Engineer: The target is a nitroreductase, or possibly one domain of it, and the binder is a 63-residue minibinder with two helices.

Target sequence: MSGRSSGPPRVIVKATEPVARALAGRRWFPLWAVIHHRGRRSGTAYATPVALVPTVNPHEIVIGLPWGVQTNWAHNVIAAGGATLRWKGRDQPVVAPRIVEAAEAATLARPAFRPIVRRMPAAIVLERA

Starting binder: SSSVRRGLLRLFIAEFDEFKRIVAELEREAEEQGETEEQRERREAILQALMSHFYRLYFLLVA

Co-folded model of the target and the binder:
């Protein structure tokens, strides 16, 4: 049997690229931010657009992880012990990064948002410095 | 109306679950093909932006 795995995932990525670029231009929307991190081995700087989960504690930052605990940019942040979050036109230092399961992340979210947070593969939690 | 909003939320959650499945398949394919660091970061940035779009739409529906 052929081991080809060229199905819907590649088509979905191609179809969503224009939408992702359009959304990047709306990073001034209140829940939209950019997290800056560096490759653990290369030191190369990267910037990843993210959405912030509305939280009960305003000093906690919660971001969903599409690859779950394997999300590489999140591990770059863990290795550095923090990151800079570009949010509302300002650079906000964030510290104490930890990757958590969806259930724990949901407890940090404001109640109305818990259903979607519980369905995230995982999340990274940080604190405003 | 609240009935329409609840129906849209159920549909959104179903689409979000399918999105998670697709992301898992993309990860498996990327590991098989041996991505460079730059390729992986670019792929992750695109998918993170798309996931952020899903969060934003959900947040607007519940706000």
């Amino acid at each position: 049997m052929s081991g080809r795995s060229s199905g819907p995932p590649r088509v979905i990525v191609k179809a969503t690229e224009p939408v992702a670029r359009a959304l990047a231009g709306r990073r001034w929307f209140p829940l939209w931010a950019v997290i800056h991190h560096r490759g653990r081995r290369s030191g190369t700087a990267y910037a990843t657009p993210v959405a912030l989960v509305p939280t009960v504690n305003p000093h906690e930052i919660v971001i969903g992880l599409p690859w779950g605990v394997q999300t590489n940019w999140a591990h770059n942040v863990i290795a550095a012990g923090g990151a800079t979050l570009r949010w509302k036109g300002r650079d906000q230092p964030v510290v104490a990064p930890r990757i958590v399961e969806a259930a724990e992340a949901a407890t940090l979210a404001r109640p109305a948002f818990r259903p979607i947070v519980r369905r995230m593969p995982a999340a990274i939690v940080l604190e405003r410095a | 109306s609240s009935s329409v909003r609840r129906g849209l939320l159920r549909l959104f959650i179903a689409e979000f679950d399918e999105f998670k499945r697709i992301v898992a398949e993309l990860e498996r394919e990327a590991e098989e093909q041996g991505e460079t660091e730059e390729q992986r970061e670019r792929r992750e940035a695109i998918l993170q932006a798309l996931m952020s779009h899903f969060y934003r739409l959900y947040f607007l529906l519940v706000a």

What is the site like?

Analyst: The target offers a greasy stretch around Phe113 and Ile116, with Arg119 alongside, and a more polar region around Asn72 and Asn76, flanked by Tyr46 and Trp67. All structures and binding effects here are computed, not measured.

Engineer: The first candidate is E37D with E44D. Binder Glu37 hydrogen-bonds to target Ser42 and Tyr46, while Glu44 lies against Trp67 and Thr71 and bonds to the Asn72 and Trp73 backbone. Does this weaken or strengthen binding?

Analyst: Weakens it, by prediction, and no reliable pose emerges. Aspartate keeps the charge but is a carbon shorter, so it may not reach those partners.

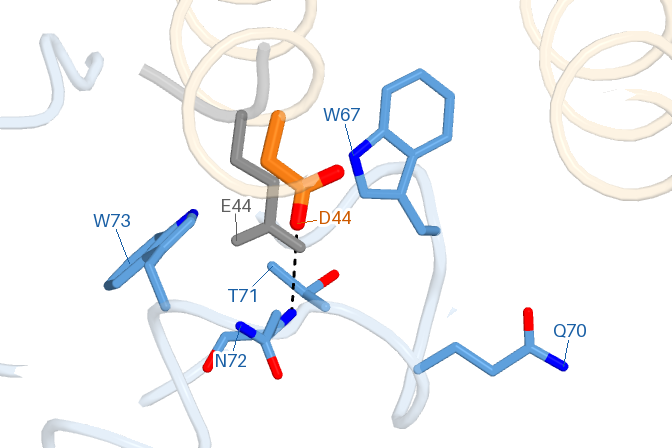
E44D near target Trp67, Asn72 and Trp73, with the old side chain gray, the new one orange and target residues blue. Here and below, any dashes link polar atoms that lie close in one sampled model; the text follows the consensus of the predictions, so the two can differ.

Engineer: What happens with Q48Y and H53R? Binder Gln48 hydrogen-bonds to target Trp73 and the Gly64 backbone, and His53 touches Leu23.

Analyst: Predicted binding drops sharply, and the placement is uncertain. Tyrosine may fit poorly, or arginine may dislike its greasy surroundings.

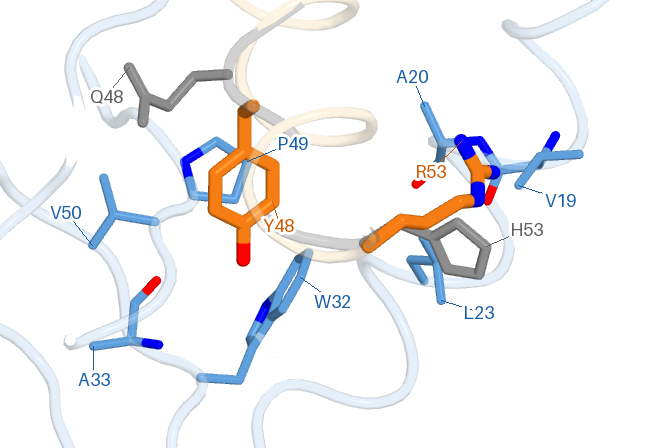
Q48Y and H53R laid onto the earlier pose, near target Leu23, Trp32 and Val50.

Engineer: Do F16M and E38Q loosen or tighten the grip? Binder Phe16 rests on target Ile116, Arg119 and Met120, while Glu38 grazes Tyr46.

Analyst: They loosen it greatly in the model, leaving no dependable pose. Losing the phenyl ring seems the likelier cause, since Glu38 touches so little.

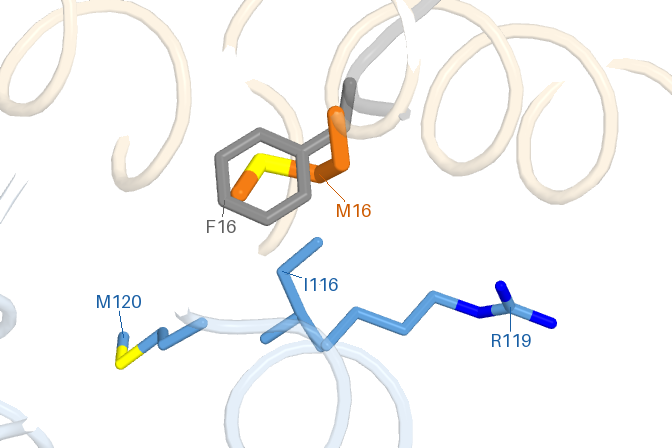
F16M laid onto the earlier pose, beside target Ile116, Arg119 and Met120.

Engineer: Binder Ile13 touches target Arg119, and His53 touches Leu23. Do I13F and H53F reduce the hold?

Analyst: No, the predicted hold is firmer, making this the baseline. Phe13 spreads across target Pro115, Ile116 and Arg119, while Phe53 has no steady contact and binder Asp17 loses its salt bridge to Arg119. Broader packing might help, but neither mutation is isolated.

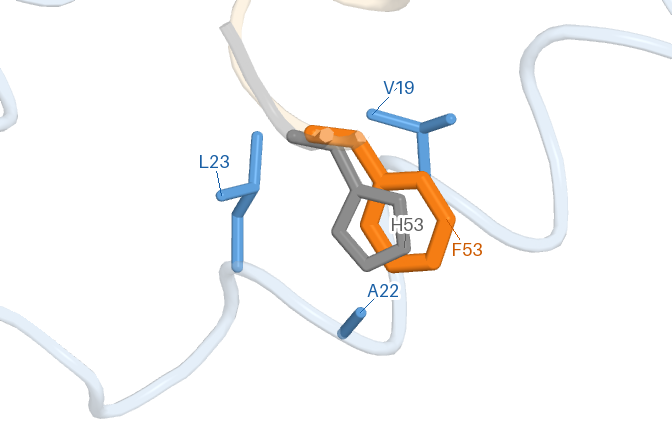
H53F near target Val19, Ala22 and Leu23.

Engineer: Are S2R and K20R an upgrade or a downgrade? Binder Ser2 has no steady contact, and Lys20 hydrogen-bonds to the backbone of target Arg119.

Analyst: A predicted upgrade, and both are kept. Arg20 retains the bond and also lies against Arg119, and the Asp17 salt bridge returns. Arg2 finds no lasting partner, so the gain plausibly comes from around position 20.

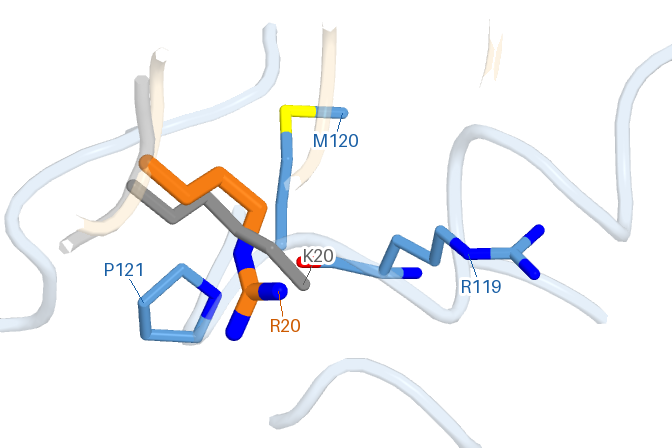
K20R beside target Arg119, Met120 and Pro121.

Engineer: Compare F13L plus F59K with the baseline. Binder Phe13 covers target Pro115, Ile116 and Arg119, and Phe59 touches Phe113.

Analyst: It is expected to bind about equally, so the baseline stays. Leu13 keeps only Arg119, and Lys59 still meets Phe113, perhaps through its carbon chain. Neither ring looks essential here.

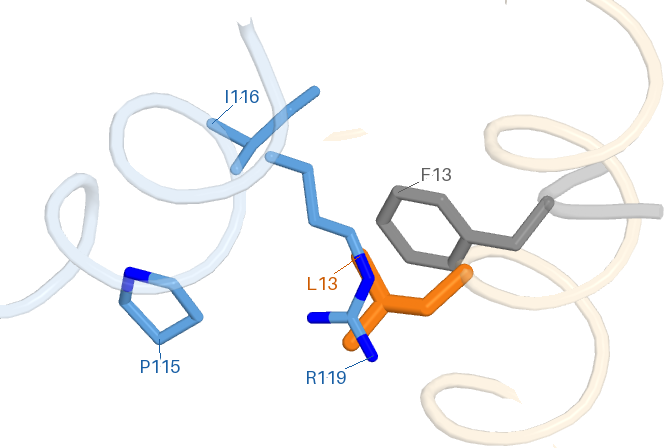
F13L beside target Pro115, Ile116 and Arg119.

Engineer: Do E44L and S52T weaken or strengthen binding? Binder Glu44 bonds to target Trp67, Asn72 and Trp73, while Ser52 touches Trp32 and bonds to the Ala51 backbone.

Analyst: They weaken predicted binding severely, with no trustworthy pose. Leucine's side chain cannot hydrogen-bond, and threonine's extra methyl may crowd a tight spot.

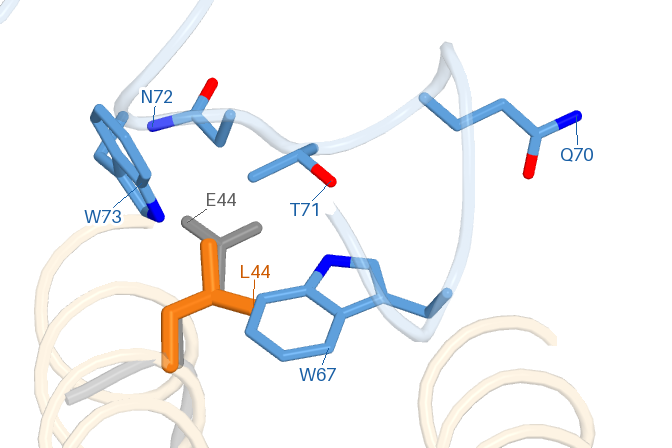
E44L laid onto the earlier pose, near target Trp67, Asn72 and Trp73.

Engineer: What happens with F16W and L47Y? Binder Phe16 sits on target Ile116, Arg119 and Met120, and Leu47 on Trp67.

Analyst: Binding likely falls a long way. Both new residues keep the same partners, so the contacts don't explain it, though added bulk may strain the fit.

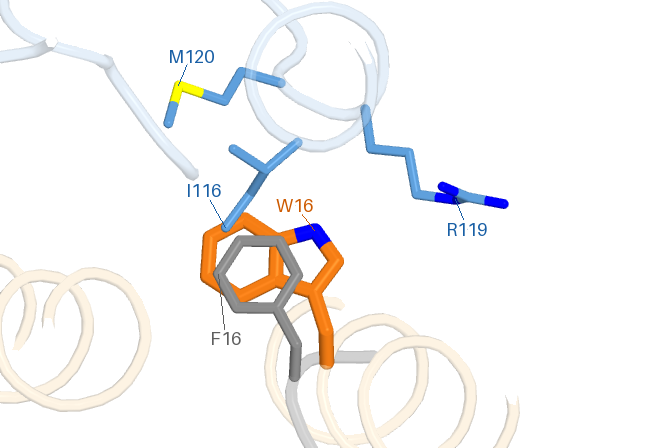
F16W against target Ile116, Arg119 and Met120.

Engineer: How do Y55F and L60R change the grip? Binder Tyr55 touches target Ala51, Val53 and Ile116, while Leu60 has no steady contact.

Analyst: They strengthen it in the prediction, and both carry forward. Phe55 adds target Leu52, Pro54 and Phe113, while Arg60 stays unengaged. Shedding the hydroxyl probably lets the ring settle into this nonpolar pocket.

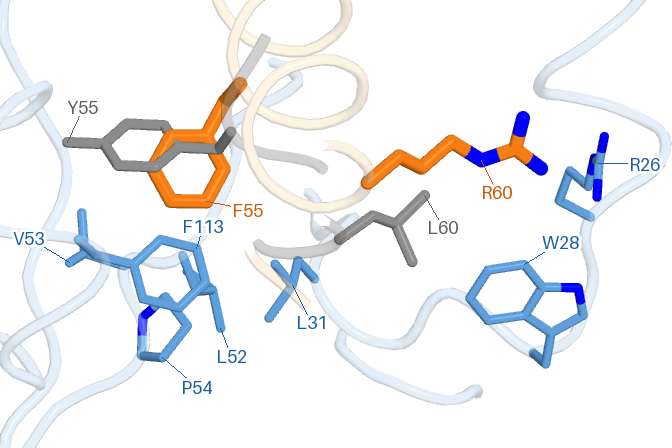
Y55F and L60R, with target Trp28, Leu52, Val53, Pro54 and Phe113.

Engineer: Do R20M and E44F reduce the hold? Binder Arg20 bonds to the backbone of target Arg119, and Glu44 to that of Asn72 and Trp73.

Analyst: Yes, the modelled hold is much reduced and the pose unreliable. Both mutations remove hydrogen-bonding groups, which nonpolar bulk apparently cannot replace.

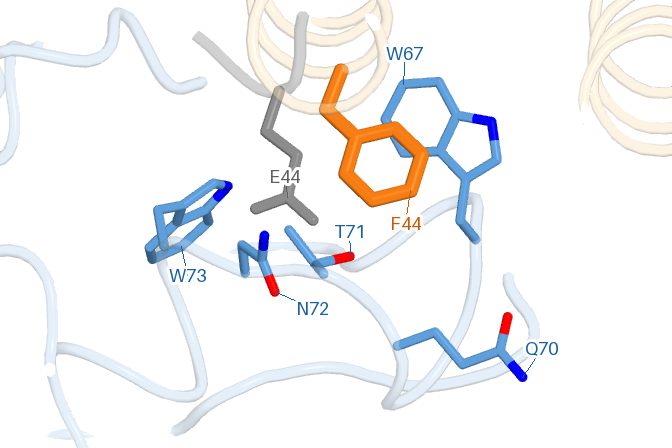
E44F near target Trp67, Asn72 and Trp73.

Engineer: Is E41R with Y58E an upgrade or a downgrade? Binder Glu41 hydrogen-bonds to target Asn72 and Asn76. Tyr58 lies on Phe113 and Ile116 and bonds to the Ala112 backbone.

Analyst: A large predicted downgrade, with no convincing pose. One mutation reverses a charge and the other puts an acid on a greasy surface, so either could be responsible.

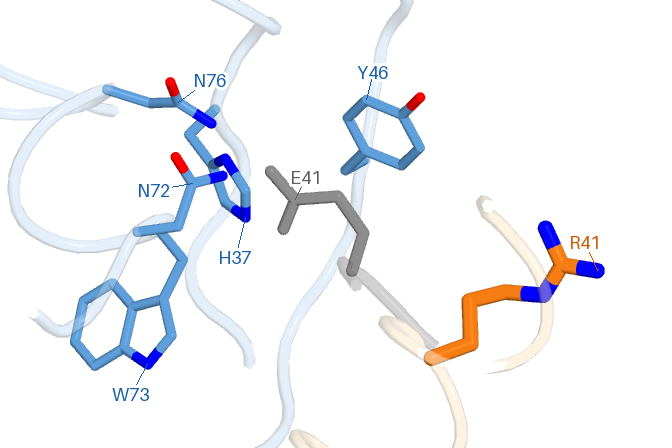
E41R laid onto the earlier pose, near target Tyr46, Asn72 and Asn76.

Engineer: How does E37F with F55H compare? Binder Glu37 bonds to target Ser42 and Tyr46, and Phe55 fills the pocket by Val53 and Phe113.

Analyst: It is computed to bind far more weakly, without a settled pose. Plausibly both are mismatched: a greasy ring among hydrogen-bond partners and a polar ring in a greasy pocket.

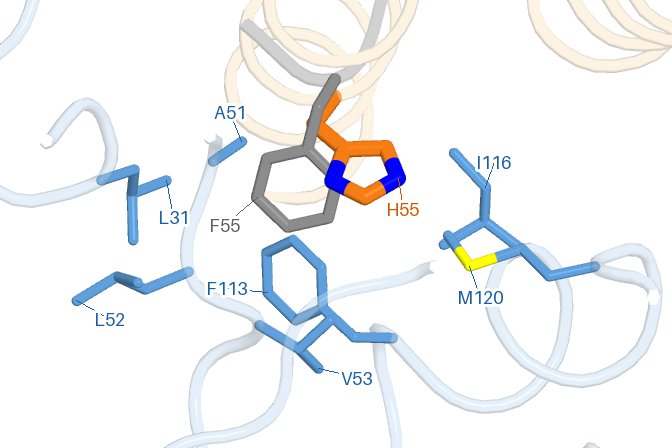
F55H among target Ala51, Val53, Phe113 and Ile116.

Engineer: Do S52A and R56H weaken or strengthen binding? Binder Ser52 touches target Trp32 and bonds to the Ala51 backbone, and Arg56 touches Phe29.

Analyst: They strengthen predicted binding and join the baseline. Ala52 nestles against target Trp32, Val50 and Ala51. His56 keeps Phe29 and bonds to the Leu31 and Trp32 backbone, and binder Arg60 now bonds to the Trp28 backbone. The smaller pair may let the helix sit closer.

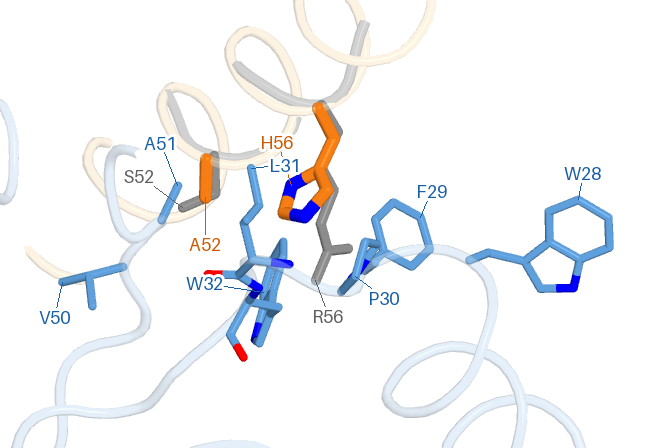
R56H and S52A, with target Phe29, Leu31, Trp32, Val50 and Ala51.

Engineer: What happens with E44L and H56L? Binder Glu44 bonds to the target backbone at Asn72 and Trp73, and His56 at Leu31 and Trp32.

Analyst: Binding likely plummets, and the model finds no secure placement. Leucine side chains can make neither set of bonds, probably removing two anchors at once.

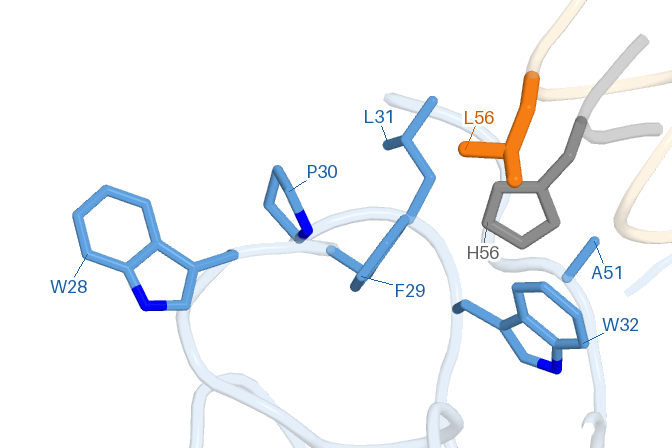
H56L near target Phe29, Leu31 and Trp32.

Engineer: Do L47A and L50R loosen or tighten the grip? Binder Leu47 leans on target Trp67, and Leu50 has no steady contact.

Analyst: They loosen it, as modelled. Ala47 touches target Pro66 and Trp67, and Arg50 reaches Ile12, but binder Ala49 loses Trp32 and Pro49. Alanine may simply cover Trp67 less well.

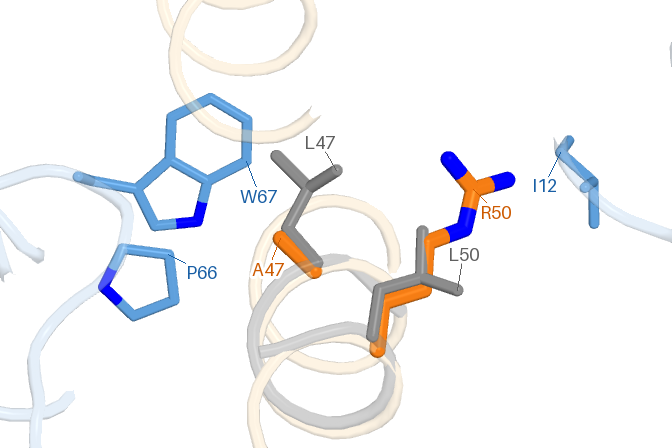
L47A and L50R, with target Ile12, Pro66 and Trp67.

Engineer: Do F53K and V62Y reduce the hold? Binder Phe53 now touches target Phe29, and Val62 touches Ala112 and Phe113.

Analyst: Yes, the predicted hold is reduced. Lys53 only skims target Trp32, and Tyr62 keeps just Ala112. The binder shifts and His56 loses its backbone bonds, which may account for the drop.

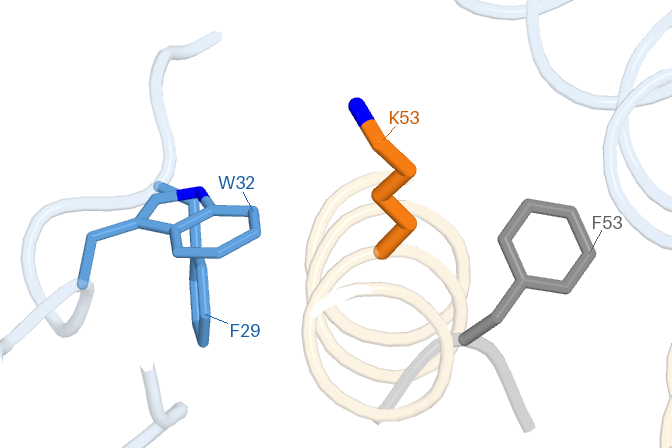
F53K near target Phe29 and Trp32.

Engineer: Are R40S and Q48F an upgrade or a downgrade? Binder Arg40 touches target Asn72, and Gln48 bonds to Trp73 and the Gly64 backbone.

Analyst: Neither; the prediction is a sideways move, and the baseline stands. Ser40 hardly reaches Asn72, while Phe48 lies against target Leu65, Pro66, Trp67, Thr71 and Trp73. Packing may offset the lost bonds, so ring size alone is unlikely to explain the Q48Y candidate.

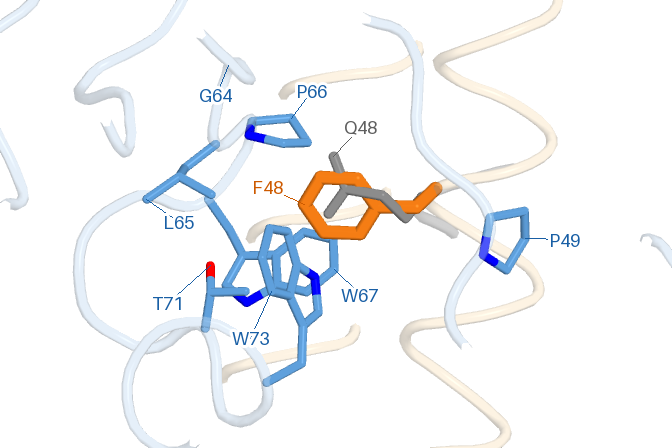
Q48F among target Leu65, Pro66, Trp67, Thr71 and Trp73.

Engineer: Compare E44D plus F59L with the baseline. Binder Glu44 bonds to the backbone of target Asn72 and Trp73, and Phe59 touches Pro30, Leu31 and Phe113.

Analyst: It is predicted to bind more weakly. Leu59 keeps all its partners. Asp44 bonds to target Trp67 and the Asn72 backbone but loses Thr71 and Trp73, again suggesting too short a reach.

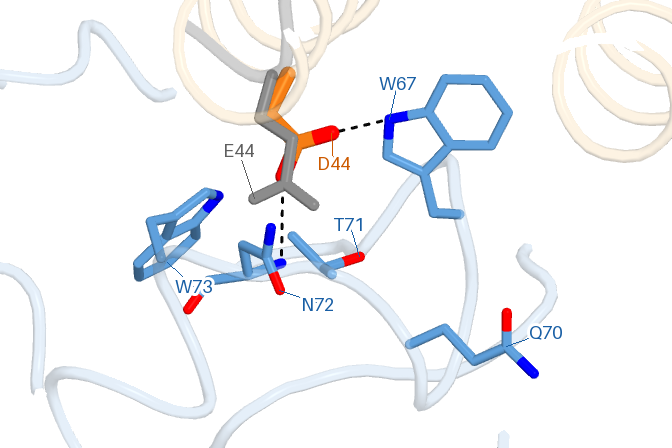
E44D near target Trp67, Thr71, Asn72 and Trp73.

Engineer: Which design comes out best overall?

Analyst: The one carrying S2R, I13F, K20R, S52A, H53F, Y55F, R56H and L60R. It is predicted to bind far better than the start, with a confidently modelled interface.

Final binder: SRSVRRGLLRLFFAEFDEFRRIVAELEREAEEQGETEEQRERREAILQALMAFFFHLYFRLVA

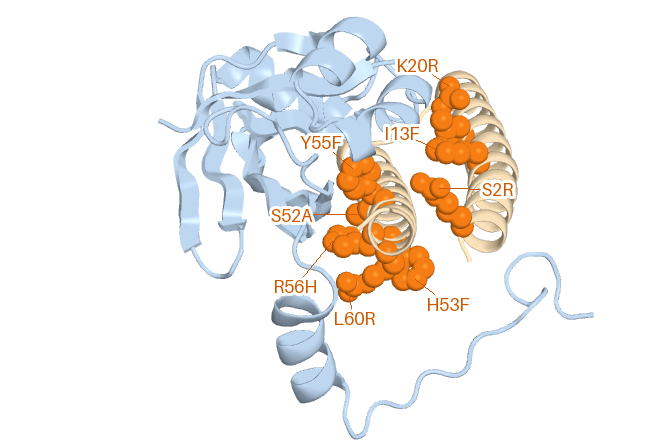
The final complex, with the target pale blue, the binder pale orange and side chains that differ from the start as orange spheres.

Engineer: What does this target want from a binder?

Analyst: Mutations came in pairs, so single-position lessons are inferences. The predictions favor glutamate at binder positions 37, 41 and 44, bonding around target Tyr46 and Asn72. Glu44 has the most support, since every candidate replacing it fares worse.

They favor Phe16, Phe55 and Tyr58 on the greasy surface around target Phe113 and Ile116, Leu47 on Trp67, and Asp17 and Arg20 at Arg119. Near target Trp32, they favor a small residue at binder position 52, phenylalanine at 53 and a backbone-bonding histidine at 56. Binder positions 13, 40, 48 and 59 look more tolerant.

They disfavor shortening the glutamates, trading hydrogen-bonding anchors for nonpolar side chains, putting polar groups at 55 or charge at 58, and enlarging 16 and 47 together.